# Mutations in a minibinder against a Streptomyces DUF4232 protein

The target was a DUF4232 domain-containing protein from Streptomyces.

Target sequence: MSGGKTKPCTSGDVKVAETRQAALRPPGTGTGAAVVAVANVSKGTCTLQGFPTVAGAGNGSPDKNVPLATTHSGSAATVSLAPGARAWTKLTFVNVQGEADGYCVSGATPASFPTLVVGIPGAGAHQTALDDGVFALCDNKATVTAYSATKPS

Starting binder sequence: SKEEILRRLRALFDEIVRLGAAGDRAGARRVADEFARIAVENLDKLESRNILSYGANKDPSISQNPGYVILMHRYTIELKRYKRRLARR

Predicted structure:
Amino acid sequence: MSGGKTKPCTSGDVKVAETRQAALRPPGTGTGAAVVAVANVSKGTCTLQGFPTVAGAGNGSPDKNVPLATTHSGSAATVSLAPGARAWTKLTFVNVQGEADGYCVSGATPASFPTLVVGIPGAGAHQTALDDGVFALCDNKATVTAYSATKPS
Amino acid sequence: SKEEILRRLRALFDEIVRLGAAGDRAGARRVADEFARIAVENLDKLESRNILSYGANKDPSISQNPGYVILMHRYTIELKRYKRRLARR
């Protein structure tokens, strides 16, 4: 078939399969991380290349999302996703700290979100959540890796 | 009942946000602790994510409301403590 070569993933081809908080360091480290897995749920192989966009969200309504400023870590390579295959990105942010009220070391007002909306290059925005927690972060910023076929630690 | 628990939690949520907006962090903390206790005691009946999204769906600035931030912080701690206790049984 002339169309058998791989094409970019579209929004219907992929979904967030899982988002998990990375293991936290001892108190006082000040950073947290979430690992987002995106799966090809279509019947054909497709490609992704790039970094996520990230917004804090309630139920994910686009006009109510709060965009995070992102810093890109590393470089983006093209990822080819066979049906069922996954790509991962790691989101790193400064945690809200303290035992009582929560505060940011920077002095900024902390923000908390029950969900995030994560952009997938060429494939739209997708909502995700942690099973047992929320995204509590400082400065409305995150450092993000490119989508990769290698699962981060 | 589930409906009564949700009504109570919604009322506490609104009070927490009001106290936070008014700058009354100590008041917000006390109400947030009550919210967290009730929510964790009734985890088997609740979708905790839905309760925590209440309000944020209407006003994105709530994410930085001091009461809301306190609530999310206290709730997360209490939830993790509860789950840790269950894992040791």

All structures and binding changes described here were predicted by computation, not measured.

## Round 1: R29E, K58S and R74L

The starting binder was the first template and received R29E, K58S and R74L. Binder R29 had formed a salt bridge with target D101, K58 had grazed target K64, and R74 had hydrogen-bonded to the backbone of target E99.

Predicted affinity fell sharply, and the variant could not be placed reliably on the target. Removing two arginines and adding a carboxylate beside an acidic loop was a plausible cause, although no mutation was isolated.

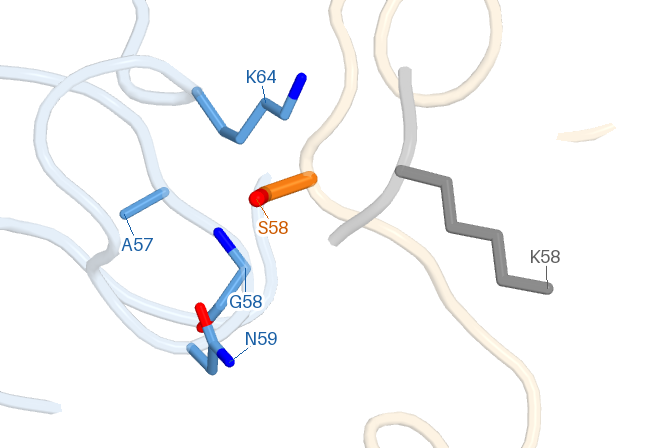
Binder K58S, laid onto the earlier design's pose, near target A57, G58, N59 and K64, with the old side chain gray, the new one orange and target residues blue. In every panel, a dashed line is a polar contact in that particular model; some don't hold up in repeat predictions, and the text doesn't count them.

## Round 2: R29K, S53Q and M72I

R29K altered the binder's salt-bridge partner for target D101, S53Q lengthened a residue resting on target G58, and M72I replaced a methionine lying against target S112, P114 and V134.

A large fall in predicted affinity left the template unchanged. With no dependable binding geometry, the cause was uncertain. Isoleucine, branched close to the backbone, may have lacked methionine's flexible reach, but the other mutations could also have contributed.

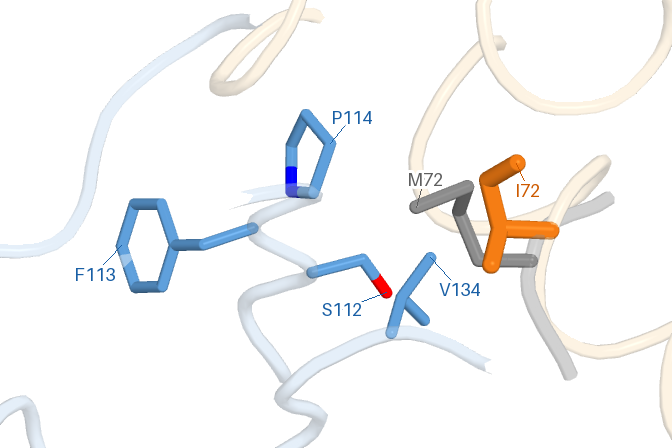
Binder M72I with target S112, F113, P114 and V134.

## Round 3: S53N

S53N changed only the serine in binder helix 3 that sat against target G58.

Predicted affinity held about steady, and the template kept serine. The asparagine leaned on target P114 instead, apparently exchanging one small contact for another of similar value.

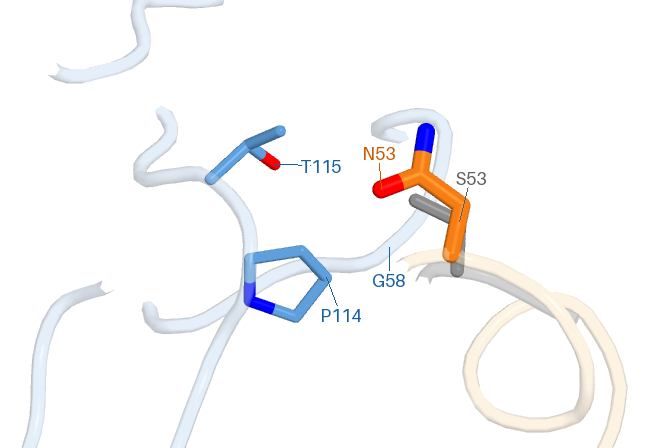
Binder S53N beside target G58, P114 and T115.

## Round 4: I70K, M72I and R74F

Binder helix 5 received I70K, M72I and R74F. I70 had touched target D101, M72 had covered target S112, P114 and V134, and R74 had bonded to the backbone of target E99.

Predicted affinity fell steeply, and the set was discarded. No trustworthy complex emerged. Both variants containing M72I had now behaved this way, as had both that removed R74, which cast suspicion on those changes without isolating either.

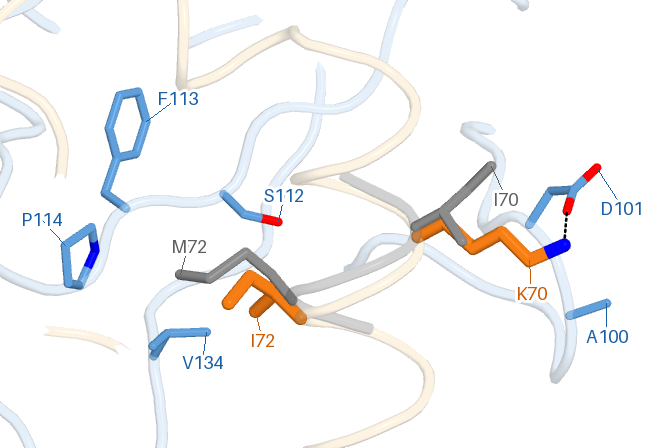
Binder M72I and I70K with target A100, D101, S112, F113, P114 and V134.

## Round 5: H73N

H73N replaced a histidine in binder helix 5 that had hydrogen-bonded to the backbone of target G98.

Predicted affinity rose, and H73N entered the template. The asparagine lay lightly along target V96 and G98 through G102, while binder Q64 lost its hydrogen bond to the backbone of target T109. These contacts did not explain the gain, though a smaller polar side chain may have fitted the loop more easily.

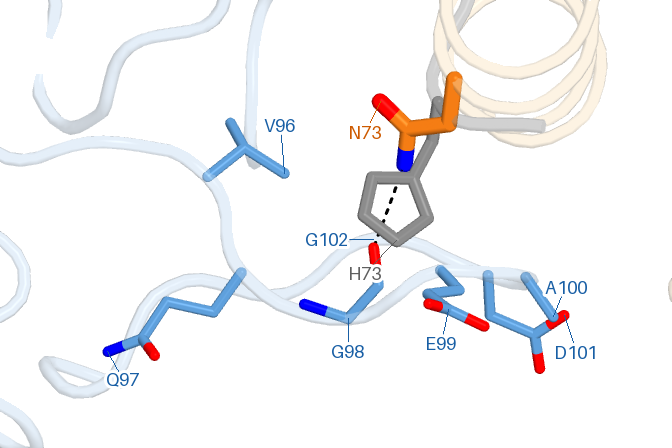
Binder H73N beside target residues V96 through G102.

## Round 6: R29Y, K58D and S63N

R29Y, K58D and S63N were made together. In the template, R29 touched target A100 and paired with target D101, and K58 brushed target K64. Binder S63, in helix 4, rested on target F113 and shared a backbone-to-backbone hydrogen bond with target S112.

The combination was dropped after a large fall in predicted affinity. Binder Y29 still touched target A100 but offered no salt bridge, D58 hydrogen-bonded to target S61, and N63 added a second bond to the backbone of target S112. Binder S53 left target G58, and binder M72 left target F113 and P114. The added hydrogen bonds probably could not repay the lost charge pairing and packing.

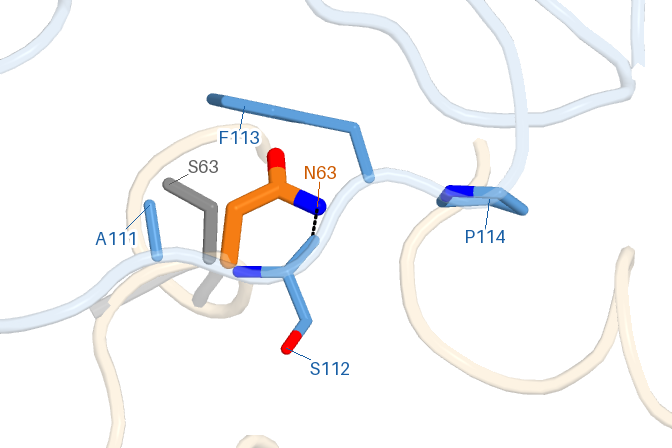
Binder S63N with target A111, S112, F113 and P114.

## Round 7: K83R

K83R exchanged a lysine in binder helix 5 that had hydrogen-bonded to the backbone of target D131.

There was little change in predicted affinity, so lysine stayed in the template. The arginine lay against target D132 and formed a salt bridge with it. Either positive side chain seemed to suit this acidic loop.

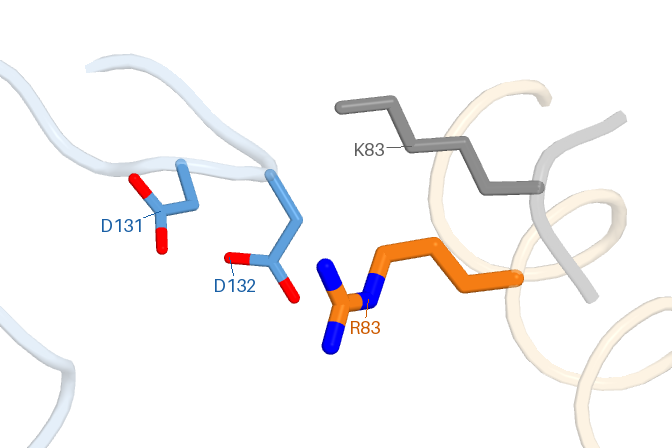
Binder K83R beside target D131 and D132.

## Round 8: Y68T

Y68T removed an aromatic ring from binder helix 5, where the tyrosine had rested against target S112.

This one mutation made predicted affinity fall sharply, and tyrosine was retained. The binder no longer had a well-defined placement. A short, branched threonine probably could not fill the ring's space, and it may also have favored the helix less.

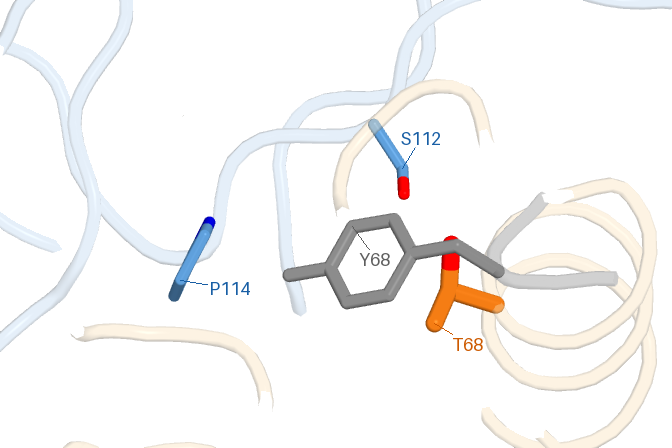
Binder Y68T with target S112 and P114.

## Round 9: L52K

L52K put a charge in binder helix 3, where leucine had made only glancing contact with target P114 and V134.

Predicted affinity fell far below that of the template, which was kept. The lysine touched target V134 and hydrogen-bonded to the backbones of target L130 and G133, and binder P60 reached target V66. However, binder S53 lost target G58, and binder M72 lost target F113 and P114. Leucine may have supported the surrounding packing more than its slight contacts suggested.

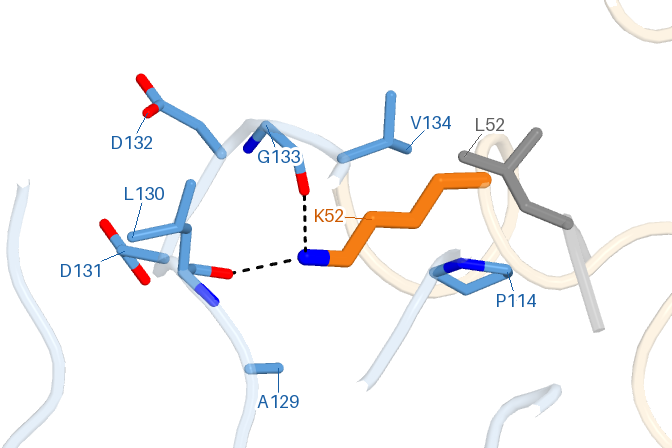
Binder L52K with target P114 and A129 through V134.

## Round 10: N57S, S63F and I70N

This round combined N57S, S63F and I70N. Binder N57 had lain against target N59 and bonded to its backbone, S63 had engaged target S112 and F113, and I70 had touched target D101.

Predicted affinity fell, and none was adopted. Binder S57 gave up target N59 and only skimmed target K64. Binder F63 kept the backbone bond to target S112 and spread over target A57, G58, F113 and P114, while N70 hydrogen-bonded to target A100 and D101. Binder Q64 and V69 also gained contacts, but M72 lost target F113. The losses at binder positions 57 and 72 may have outweighed these additions.

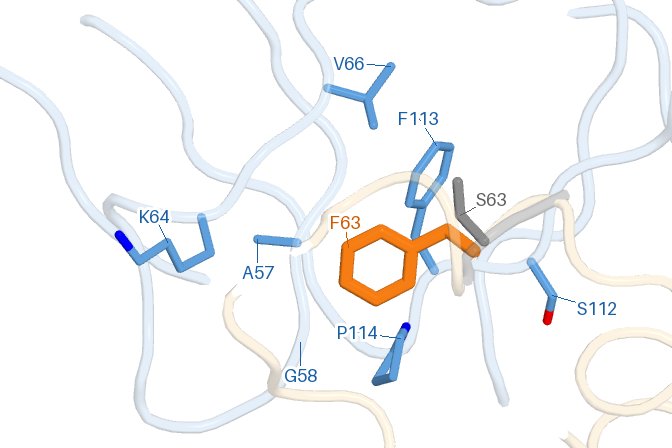
Binder S63F among target A57, G58, S112, F113 and P114.

## Round 11: A56M

A56M lengthened a small residue in binder helix 3 that had scarcely reached target G58 and K64.

A rise in predicted affinity made this variant the new template. The methionine settled against target A57, G58 and F113, and binder K58 gained a backbone hydrogen bond to target K64. The flexible, nonpolar side chain likely filled space beside the target's aromatic ring that alanine had left empty.

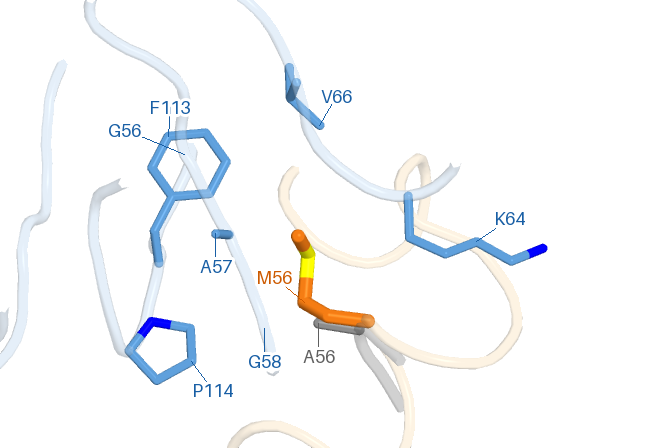
Binder A56M with target A57, G58, K64, F113 and P114.

## Round 12: L52A, K58G and L79I

L52A, K58G and L79I were introduced together. Binder L52 had grazed target P114 and V134, K58 had made the backbone bond to target K64, and L79 had leaned on target D132.

Predicted affinity fell heavily, and the template stood. Binder A52 and G58 made only marginal contacts, and I79 had no consistent partner. Binder R25, R29 and R49 lost packing against target D101, A100 and A129, respectively, although binder P60 and I77 gained contacts. Trimming two side chains, one to a flexible glycine, may have loosened helix 3, but the effect of L79I could not be separated.

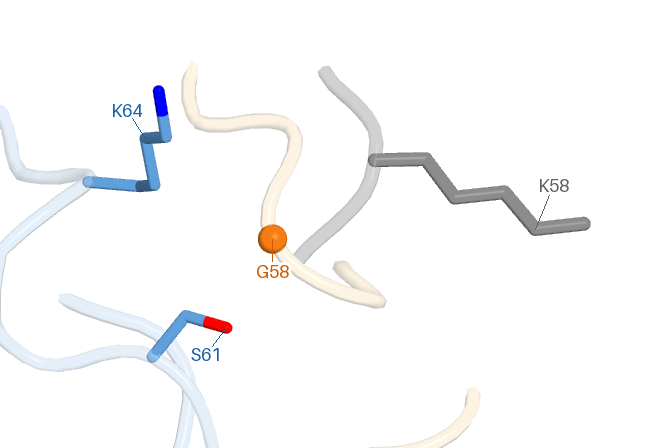
Binder K58G near target S61 and K64.

## Round 13: R25H

R25H replaced an arginine in binder helix 2 that had lain against target D101.

Predicted affinity was essentially unchanged, and arginine remained in the template. The histidine hardly reached target D101, while binder I77 gained contact with target E99. The arginine's contact was perhaps minor, or the new one offset its loss.

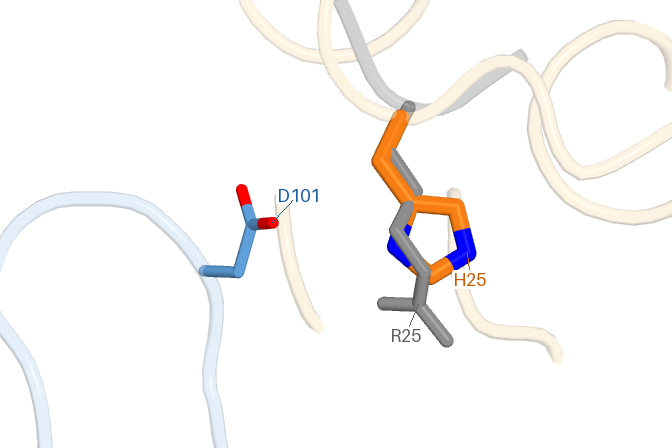
Binder R25H beside target D101.

## Round 14: A39V, N42L and K83R

A39V and N42L, in binder helix 2, were combined with K83R. Neither A39 nor N42 had consistently touched the target, whereas K83 formed a salt bridge with target D131 in this template.

Predicted affinity rose, and all three were carried forward. Binder V39 and L42 still lacked steady target contacts. R83 kept the salt bridge, bonded to the backbone of target D131 and touched target D132. Binder K45 also paired with target D131, and binder Y75 and I77 reached target V134 and E99, respectively. Binder R49 and S53 lost hydrogen bonds to the target backbone, and M56 left target G58.

K83R alone had made little difference on an earlier template, so it could not be given the credit. The two nonpolar mutations may have adjusted the binder's internal packing.

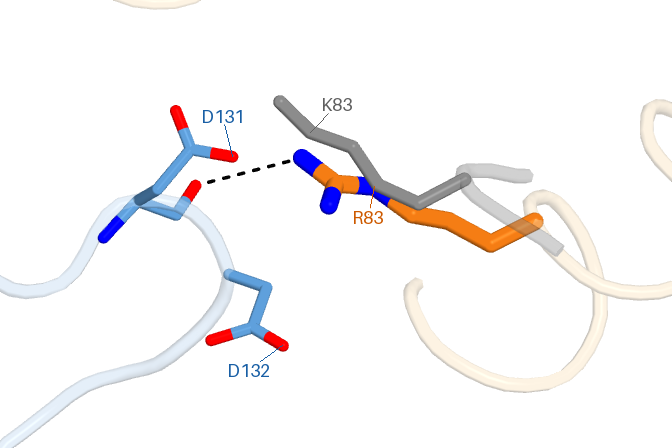
Binder K83R with target D131 and D132.

## Round 15: Q64L

Q64L replaced a glutamine in binder helix 4 that had rested on target T109 and A111.

With leucine, predicted affinity fell, so glutamine was kept. The leucine touched target A111 but not T109, although binder S53 and M56 gained contacts with target N59 and G58, respectively. Glutamine's longer, polar side chain probably suited the target threonine better.

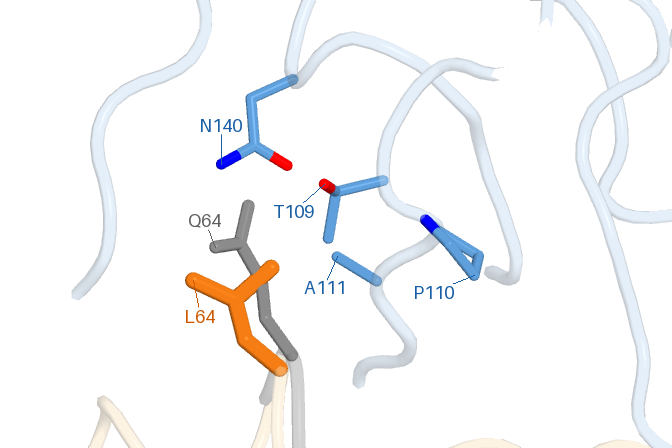
Binder Q64L with target T109, P110, A111 and N140.

## Round 16: P60A, Y68F and M72S

The template received P60A, Y68F and M72S. Binder P60 had touched target K64, Y68 had rested on target S112, and M72 had spanned target S112, F113, P114 and V134.

The fall in predicted affinity was large, and the mutations were not retained. The binder shifted on the target. Its A60 met target A57, N65 and F113 and made a backbone bond with target K64, F68 still touched target S112, and S72 only hydrogen-bonded to that serine. Other hydrogen bonds appeared, but binder K45 lost its salt bridge, and binder R49 and S53 lost packing. Removing methionine's broad contact was a plausible cause, though losing the rigid proline or the tyrosine hydroxyl could also have mattered.

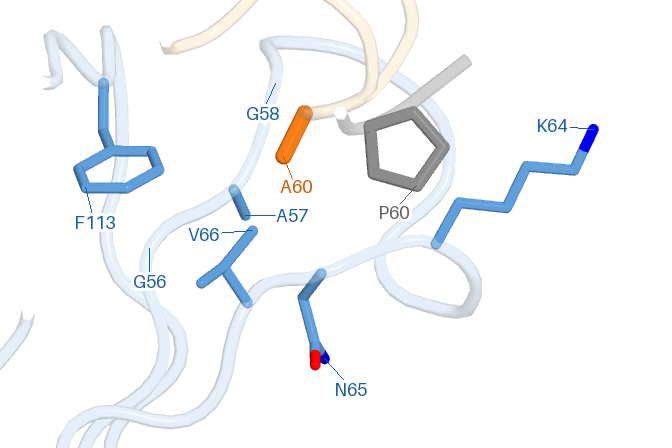
Binder P60A with target A57, K64, N65, V66 and F113.

## The design and the target's preferences

The best design carried A39V, N42L, A56M, H73N and K83R. Its predicted affinity had risen far above that of the starting binder, and its interface was modelled with confidence.

Final binder sequence: SKEEILRRLRALFDEIVRLGAAGDRAGARRVADEFARIVVELLDKLESRNILSYGMNKDPSISQNPGYVILMNRYTIELKRYRRRLARR

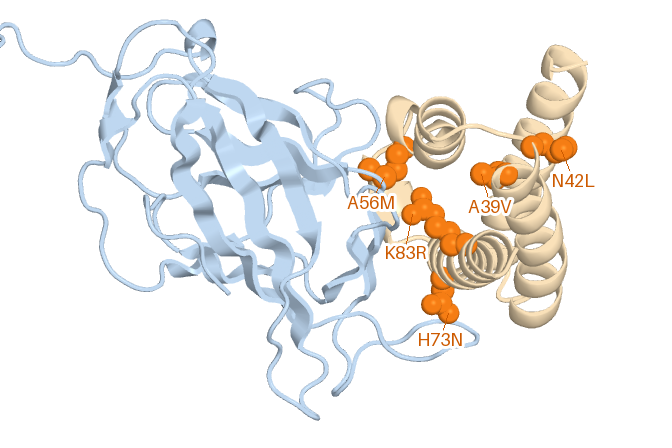
The whole final complex, with the target pale blue, the binder pale orange and side chains that differ from the start as orange spheres.

The predictions favored broad packing over target S112, F113, P114 and V134. Binder M72 spanned that surface, Y68 rested on target S112, and the flexible, nonpolar M56 covered target A57, F113 and P114. Single mutations supported methionine at binder position 56, the large aromatic tyrosine at 68, leucine over lysine at 52 and polar glutamine at 64. The case for M72, and for binder N57 and S63 with their bonds to the target backbone, came only from combined mutations.

At the target's acidic loops, the predictions favored positive or compact polar side chains. Binder R29 paired with target D101, R74 bonded to the backbone of target E99, and in the final model N73 bonded to the backbones of target G98, E99 and A100. Binder K45 and R83 both paired with target D131. Binder positions 25 and 53 tolerated histidine and asparagine, respectively.

The predictions argued against shrinking binder Y68 to threonine, placing lysine at position 52 or replacing Q64 with leucine, and, less directly, against replacing R29, K58, M72 or R74. They also disfavored variants that gained hydrogen bonds while giving up the packing around binder M72.